Client: The target is nuclear receptor 2C2-associated protein, from an animal, possibly just one domain of it. My binder is a 92-residue minibinder.

Target sequence: MAHSLVCPETVSRVSSVLNRNTRQFGKKHLFDQDEETCWNSDQGPSQWVTLEFPQCICVSQLQIQFQGGFSSRQGRLEGSLGSEALSKIVDFYPEDNNSLQTFPVPPAEVDRLKVTFEDTTDFFGRVVIYHLRVLGKKKE

Starting binder sequence: GRLSEEKYIKYEALLFIILIIGLEKHSDPDISKNISRNYEFHLAQLDYLKNGPNEEDEDEDEEEYEEYDYSEEELEKILVLMIIQFYLIALQ

Predicted starting complex, target first:
């Protein structure tokens, strides 16, 4: 089984958390590989996740599992290396279902990623995500 | 303001009724689980509208944002849209 490049040293942040209840709905559930826990965002026009890696990586694939009814029709992956500003890597277009979806990424060398979710299926702009996996190679 | 107890009881009952109707309509376990999870998340939002943020747990990396003070008209719009959205999920 392929493993995500997200590791304990990766610094993650999210746009919002439902009810500010980080224990139940917080960002840690994106990476805990527990099929029953998830990140629930709060309402808003867009939602995002940022990741800061301890070293440069070459990202080549995203895997995302939404909760049906709380997905986005459009996503955007941005990245940067070092002191550079974030720039767009790829747009992707999830299906509104519960499957673990795979999105190809043109290989990009980064130490920072931002995933933005827009055009949500939820009326209030919420997203619910069980797993967010970043696949590729570490540059050690 | 926050959602009154009377309105909380009304909309909590509506969410539950929709849950029961949706679970009765569908026998597929995957669809039933999806409806139940959607019920949980809508109920959590309703609870927030009544009780505000959870004070038990604080994440040091949590984004800070302003608490909304909704008018009665804004609350009613939110509640109606919540019911409509869950109804559409449960009865599709």
């Amino acid at each position: 089984m392929a493993h995500s490049l997200v590791c304990p040293e990766t610094v993650s942040r999210v746009s919002s958390v439902l009810n500010r209840n980080t224990r139940q709905f917080g960002k840690k559930h994106l990476f805990d590989q527990d099929e029953e826990t998830c990140w629930n965002s709060d309402q808003g026009p867009s939602q995002w996740v940022t990741l800061e890696f301890p070293q440069c990586i070459c990202v080549s694939q995203l895997q995302i599992q939404f909760q049906g009814g709380f997905s986005s029709r459009q996503g955007r992956l941005e990245g940067s290396l070092g002191s550079e500003a974030l720039s767009k890597i790829v747009d992707f277009y999830p299906e509104d279902n519960n499957s673990l979806q795979t999105f190809p990424v043109p290989p990009a060398e980064v130490d920072r990623l931002k995933v933005t979710f827009e055009d949500t299926t939820d009326f209030f702009g919420r997203v619910v995500i069980y797993h967010l996996r970043v696949l590729g190679k570490k540059k050690e | 303001g926050r959602l009154s107890e009377e309105k909380y009881i009304k909309y909590e009952a509506l969410l539950f009724i929709i849950l029961i109707i949706g679970l009765e309509k569908h026998s597929d376990p995957d669809i039933s689980k999806n409806i139940s999870r959607n019920y949980e998340f809508h109920l959590a939002q309703l609870d927030y509208l009544k009780n505000g943020p959870n004070e038990e747990d604080e994440d040091e990396d949590e984004e800070e944002y302003e608490e909304y003070d909704y008018s009665e008209e804004e609350l009613e719009k939110i509640l109606v849209l919540m019911i409509i959205q869950f109804y559409l999920i449960a009865l599709q």

What is the site like?

Consultant: It is mostly loops. The target offers aromatic surfaces at F25, F70, F123 and F124, among polar residues such as N19, R20, E36 and D42. The binder meets them with its second and third helices and the long, acidic loop between them. All structures and effects on binding here are computed by a structure prediction model, not measured.

Client: In the binder's loop, Y65 rests against target R20. What does Y65F do?

Consultant: By the model, the variant is about as likely to bind as the start, which remains the running best. F65 still lies against R20, so the tyrosine hydroxyl seems dispensable.

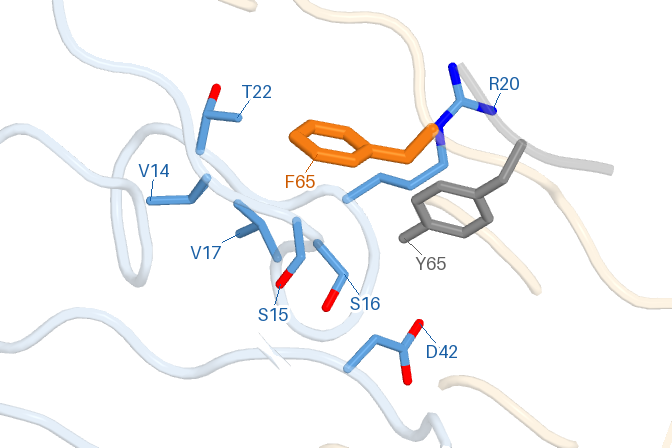
Y65F near target R20 and D42, with the old side chain gray, the new one orange and target residues blue. Dashes in these pictures mark polar contacts in a single prediction; the text counts only contacts that most of the models share.

Client: What about R37H/E58P? Binder R37, in helix 2, hydrogen-bonds to target Y130 and the E36 backbone, while loop residue E58 grazes T22.

Consultant: The predicted chance of binding hardly moves, so neither is kept. H37 retains the Y130 bond and bonds to and packs against target Q67, perhaps offsetting the loss of E36. P58 has no lasting contact.

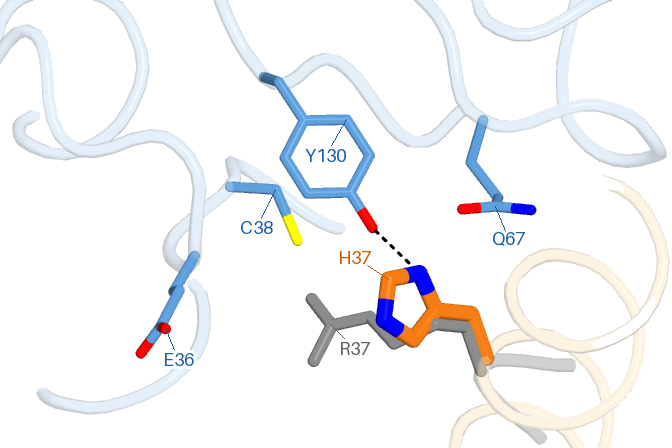
R37H with target E36, Q67 and Y130.

Client: Binder F41, in helix 2, sits among target F25, N40, F70 and V128, and loop residue P53 brushes N19 and R20. How does F41Y/P53L fare?

Consultant: It is less likely to bind, by the model, and is dropped. No reliable pose emerges. A hydroxyl may be unwelcome in that largely nonpolar pocket, but losing proline's rigidity could also matter.

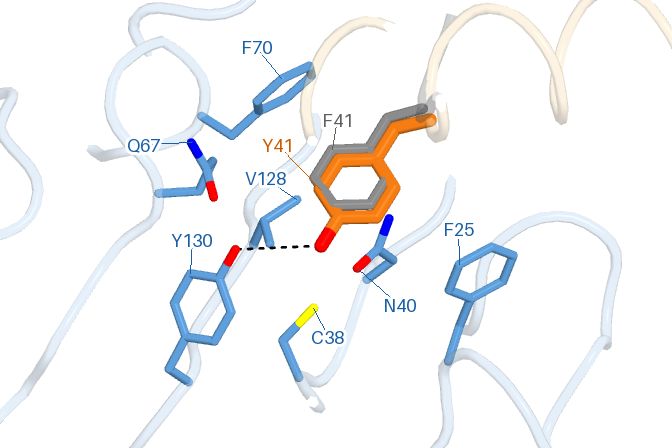
F41Y with target F25, N40, F70 and V128.

Client: And A44Q/E62Q? Binder A44, in helix 2, touches target F25 and bonds to N19 through its backbone. E62, in the loop, only skims R20.

Consultant: The model finds binding less likely and cannot place the binder with confidence, so both are discarded. I suspect glutamine is too large for the space beside F25, though this pair cannot separate the mutations.

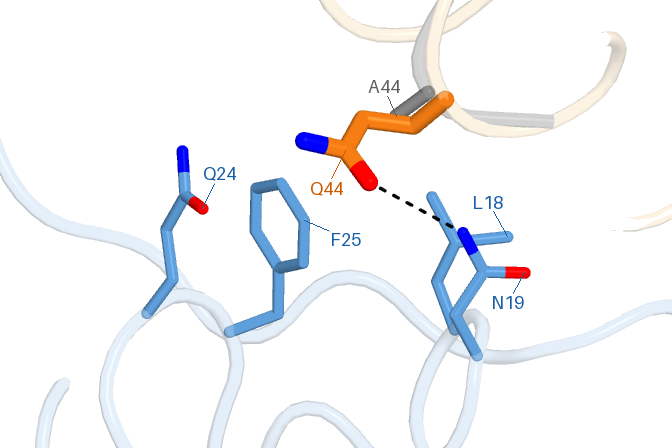
A44Q beside target N19 and F25.

Client: Binder loop residues D57 and E58 both lightly touch target T22, and D57 also R20. What happens with D57P/E58Q?

Consultant: Predicted binding is essentially unchanged, and the start stays. P57 still grazes T22, while Q58 finds no steady partner. These acids appear to contribute little.

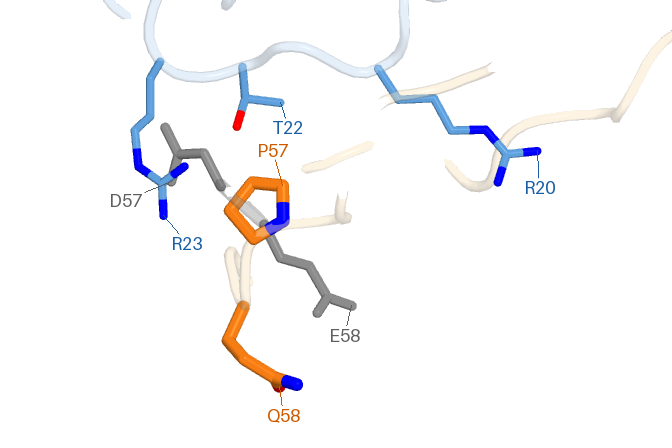
D57P/E58Q near target R20, T22 and R23.

Client: Suppose F41H comes alone, replacing the binder ring that lies among target F25, N40, F70 and V128.

Consultant: That variant is less likely to bind, by the model, and is set aside. H41 keeps F70 and V128 and hydrogen-bonds to N40, but loses F25. Binder R37 also trades its backbone bond with E36 for a salt bridge and leans on Y130. The pocket seems to prefer a nonpolar ring, which would fit the tyrosine result too.

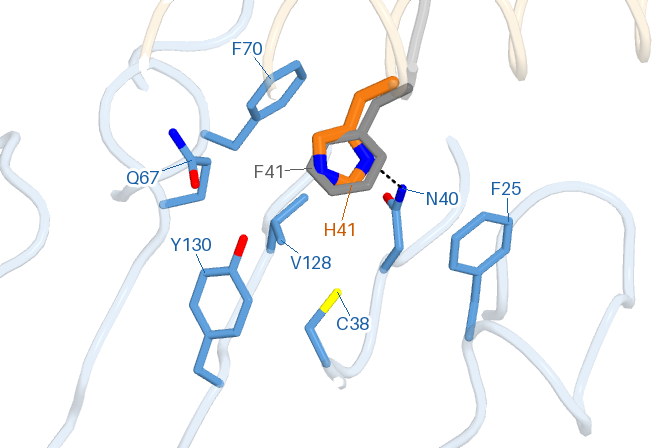
F41H with target F25, N40, F70 and V128.

Client: What of R37E/Y48M, both in helix 2? Binder R37 bonds to target E36 and Y130, and Y48 lies against N19.

Consultant: Binding becomes less likely in the prediction, with no trustworthy pose, so we keep the start. Glutamate may be repelled by E36, whereas the largely neutral histidine was tolerated. Losing the Y48 ring could contribute as well.

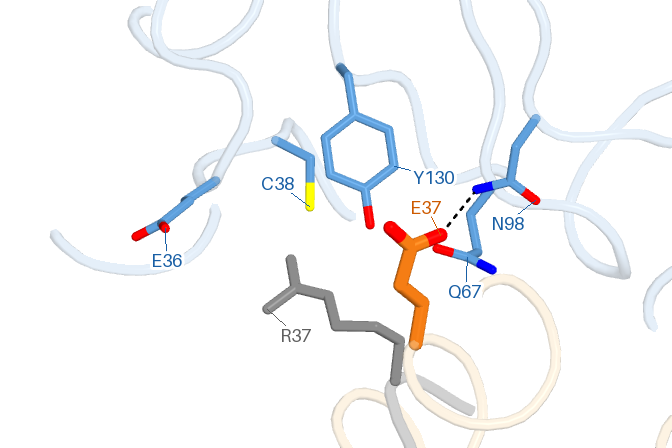
R37E near target E36, Q67 and Y130.

Client: Then there is D57E/Q85N. Binder D57 skims target R20 and T22. Q85, in helix 3, packs against D122 and F123, bonding to D122 and the F123 backbone.

Consultant: The model sees no real difference, and neither is adopted. E57 stays peripheral. N85 gives up packing on D122 but preserves the hydrogen bonds, suggesting that a shorter amide can do this job.

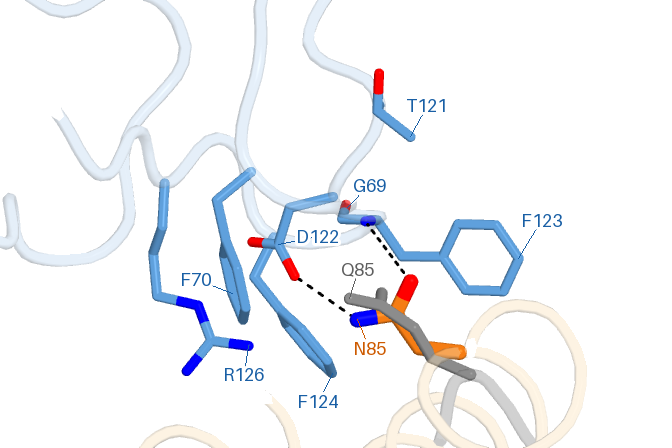
Q85N with target D122, F123 and F124.

Client: Binder L81, also in helix 3, nestles against target F123 and F124. How about L81I?

Consultant: It is no more or less likely to bind, by the model, so leucine stays. I81 covers the same rings, and a salt bridge appears between binder E67 and target R20 without evident benefit. Either branched, nonpolar side chain seems to suit this patch.

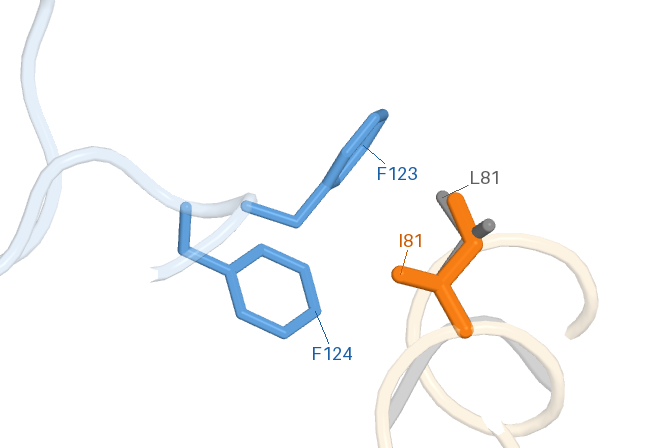
L81I beside target F123 and F124.

Client: E62R/E63R reverses charges in the binder's loop, where E62 grazes target R20 and E63 has no regular partner. What follows?

Consultant: The likelihood of binding stays about level in the model, leaving the start in place. R62 makes no stable contact, and R63 bonds to R20 through its backbone. Binder N38, Y70 and I78 lose contacts with target G68, Q43 and F124, respectively. The contacts don't explain why that costs so little.

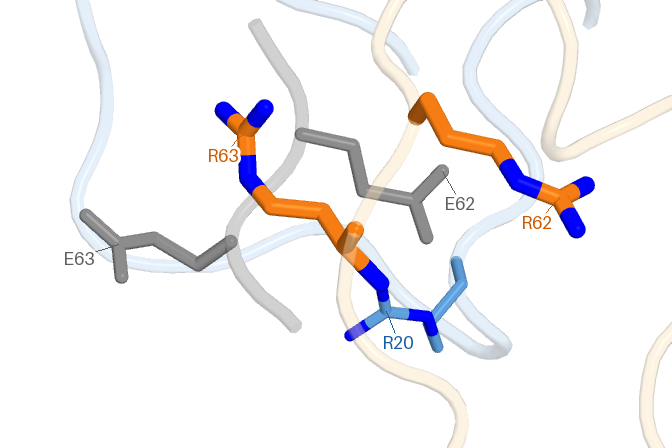
E62R/E63R near target R20, with the old binder laid onto the new pose.

Client: What does A44D do by itself, where the binder's alanine touches target F25 and its backbone bonds to N19?

Consultant: The model rates it less likely to bind and yields no dependable pose, so it is dropped. Aspartate, like glutamine, is larger and more polar than alanine, and probably fits poorly against the F25 ring.

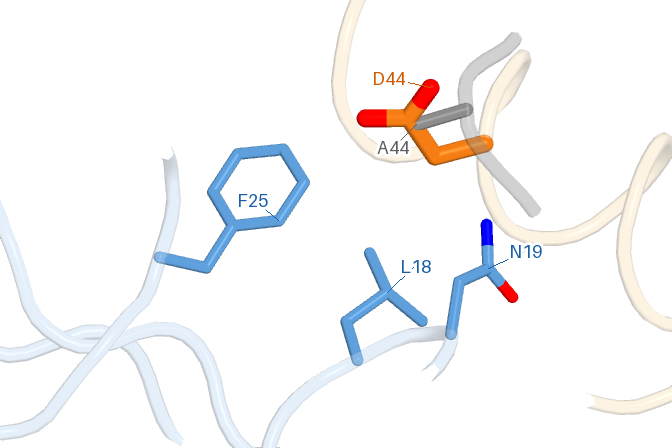
A44D with target L18, N19 and F25.

Client: Near the end of helix 3, binder I89 just reaches target G69. What comes of I89Y?

Consultant: This variant is far more likely to bind, by the model, and becomes the running best. Y89 lies against target G68 and G69, although binder N34 loses its bond to Q67. Glycines leave the backbone exposed, and a broad, flat ring plausibly covers it better than isoleucine can.

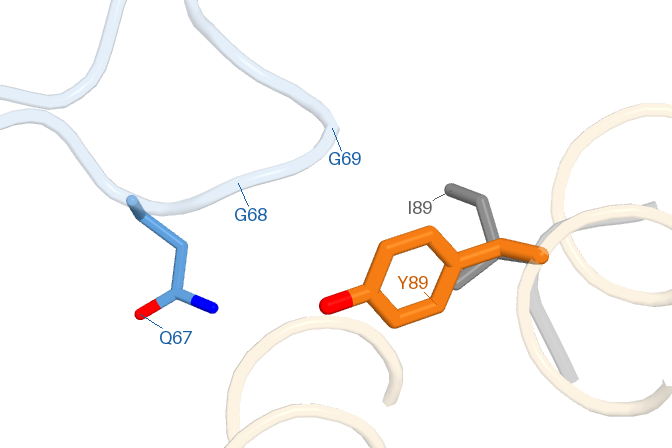
I89Y with target Q67, G68 and G69.

Client: With I89Y in place, binder Y65 rests on target R20 and hydrogen-bonds to D42. What if we add Y65M?

Consultant: Predicted binding is much the same, so the running best stands. M65 holds neither contact, which suggests that this loop position carries little of the interface.

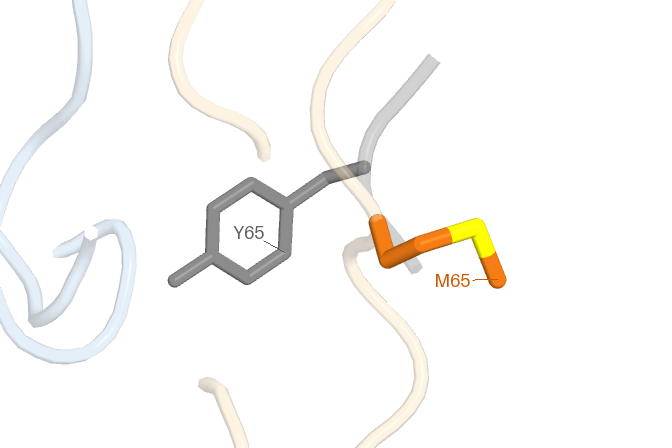
Y65M with the old binder laid onto the new pose and no target residue close enough to draw.

Client: And H42V/E60M? Binder H42, in helix 2, touches target F70, while loop residue E60 has no consistent contact.

Consultant: By the model, it is about as likely to bind as the running best, and is not kept. Neither new side chain engages steadily, and the pose shifts. Binder N34 and R37 gain contacts around target Q67 and G68, while K33, N38 and Q45 lose their links to E36, G68 and R126. The gains may balance the losses.

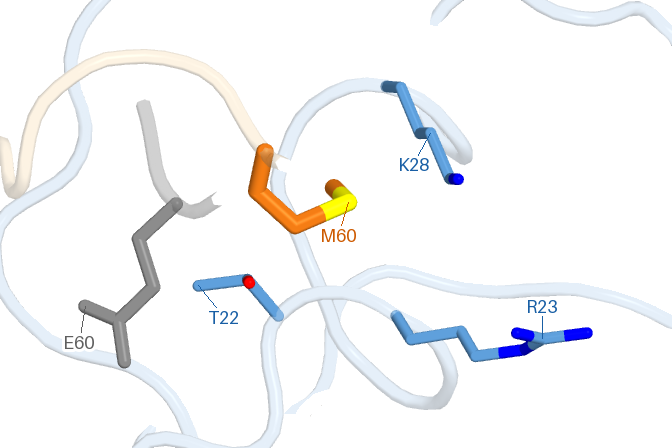
E60M near target T22, R23 and K28, with the old binder laid onto the new pose.

Client: Binder loop residue N54 pairs backbone to backbone with target N19. How does N54H compare?

Consultant: The model gives it similar prospects of binding, so asparagine stays. H54 keeps that bond and adds packing against N21. A main-chain bond presumably depends little on which of these side chains is attached.

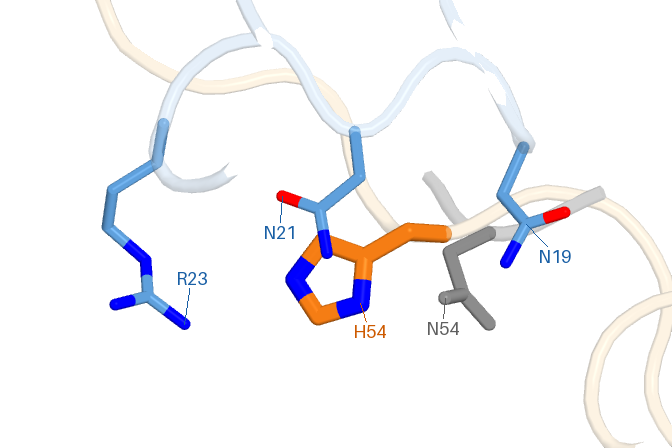
N54H with target N19, N21 and R23.

Client: Nearby, binder E56 lies against target R20. What about E56T?

Consultant: There is no appreciable change in predicted binding, and it is not retained. T56 still touches R20, and binder E55 forms a salt bridge with target R23. A negative charge at position 56 appears unnecessary.

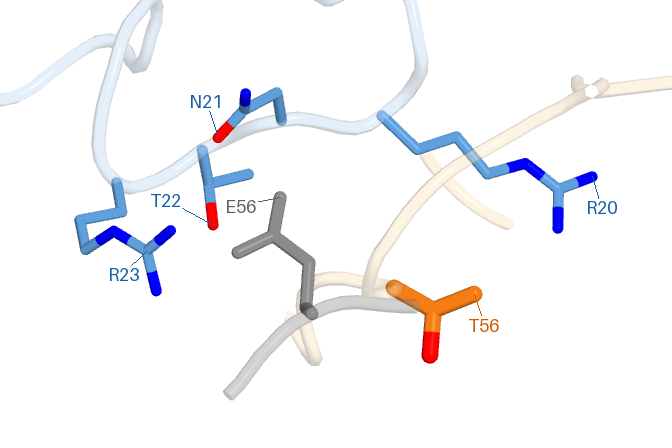
E56T near target R20, T22 and R23.

Client: And E56G, which removes that side chain from beside target R20 altogether?

Consultant: Binding is about equally likely, by the model, so the running best holds. G56 only brushes R20, while binder E63 settles against target W48. As with threonine, the loop seems able to find other contacts.

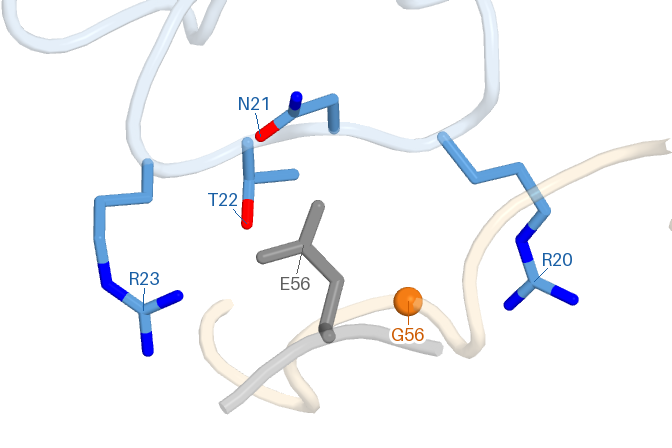
E56G near target R20, T22 and R23.

Client: What about Q45F/Y68R? Binder Q45, in helix 2, packs against target F124 and hydrogen-bonds to R126. Loop residue Y68 rests on Q43.

Consultant: The model makes this variant more likely to bind, and it becomes the running best. F45 packs against F124 and R126. R68 still touches Q43, bonds to its backbone and forms a salt bridge with D42. Elsewhere, binder R37 packs on Y130, the F41 backbone bonds to R126, and N54 gains a backbone bond to N19 as A44 loses its own. A ring suits aromatic and arginine neighbors, and a positive charge suits D42, but either mutation or both could explain the gain.

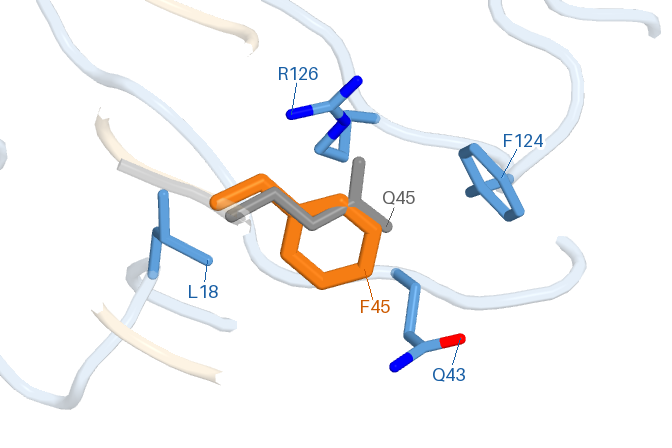
Q45F with target L18, Q43, F124 and R126.

Client: Which design is best overall?

Consultant: The one carrying Q45F/Y68R/I89Y. By the model, it is far more likely to bind than the start, and its interface is confidently predicted.

Final binder sequence: GRLSEEKYIKYEALLFIILIIGLEKHSDPDISKNISRNYEFHLAFLDYLKNGPNEEDEDEDEEEYEERDYSEEELEKILVLMIIQFYLYALQ

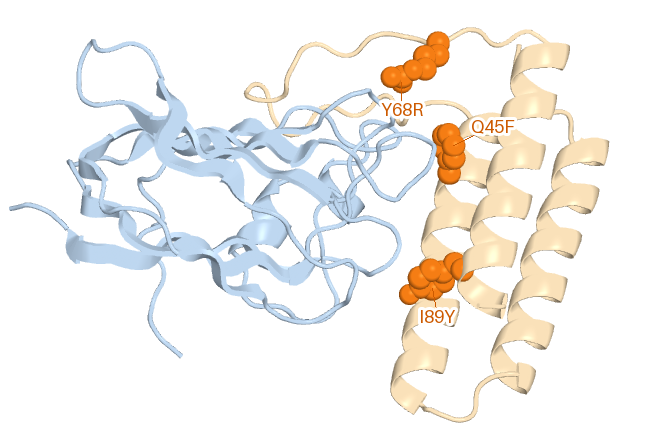
The final complex, with the target pale blue, the binder pale orange and side chains that differ from the start as orange spheres.

Client: So what does this target want from a binder?

Consultant: The predictions favor helices that cover its aromatic residues and exposed backbone. In helix 2, that means phenylalanine at binder position 41, by target F70 and V128, and a small alanine at 44, against F25. In helix 3, they favor tyrosine at 89 over G68 and G69, the clearest single gain, along with leucine or isoleucine at 81 and an amide at 85 for the D122 to F124 loop.

Binder F45, against F124 and R126, and R68, by D42, are favored as a pair. Arginine or histidine at 37 can bond to Y130. The binder's loop positions tried from 54 to 65 look largely tolerant, with little predicted gain.

The predictions disfavor histidine at 41 and aspartate at 44. Tyrosine at 41, glutamine at 44 and glutamate at 37 also look best avoided, though each appears only alongside another mutation.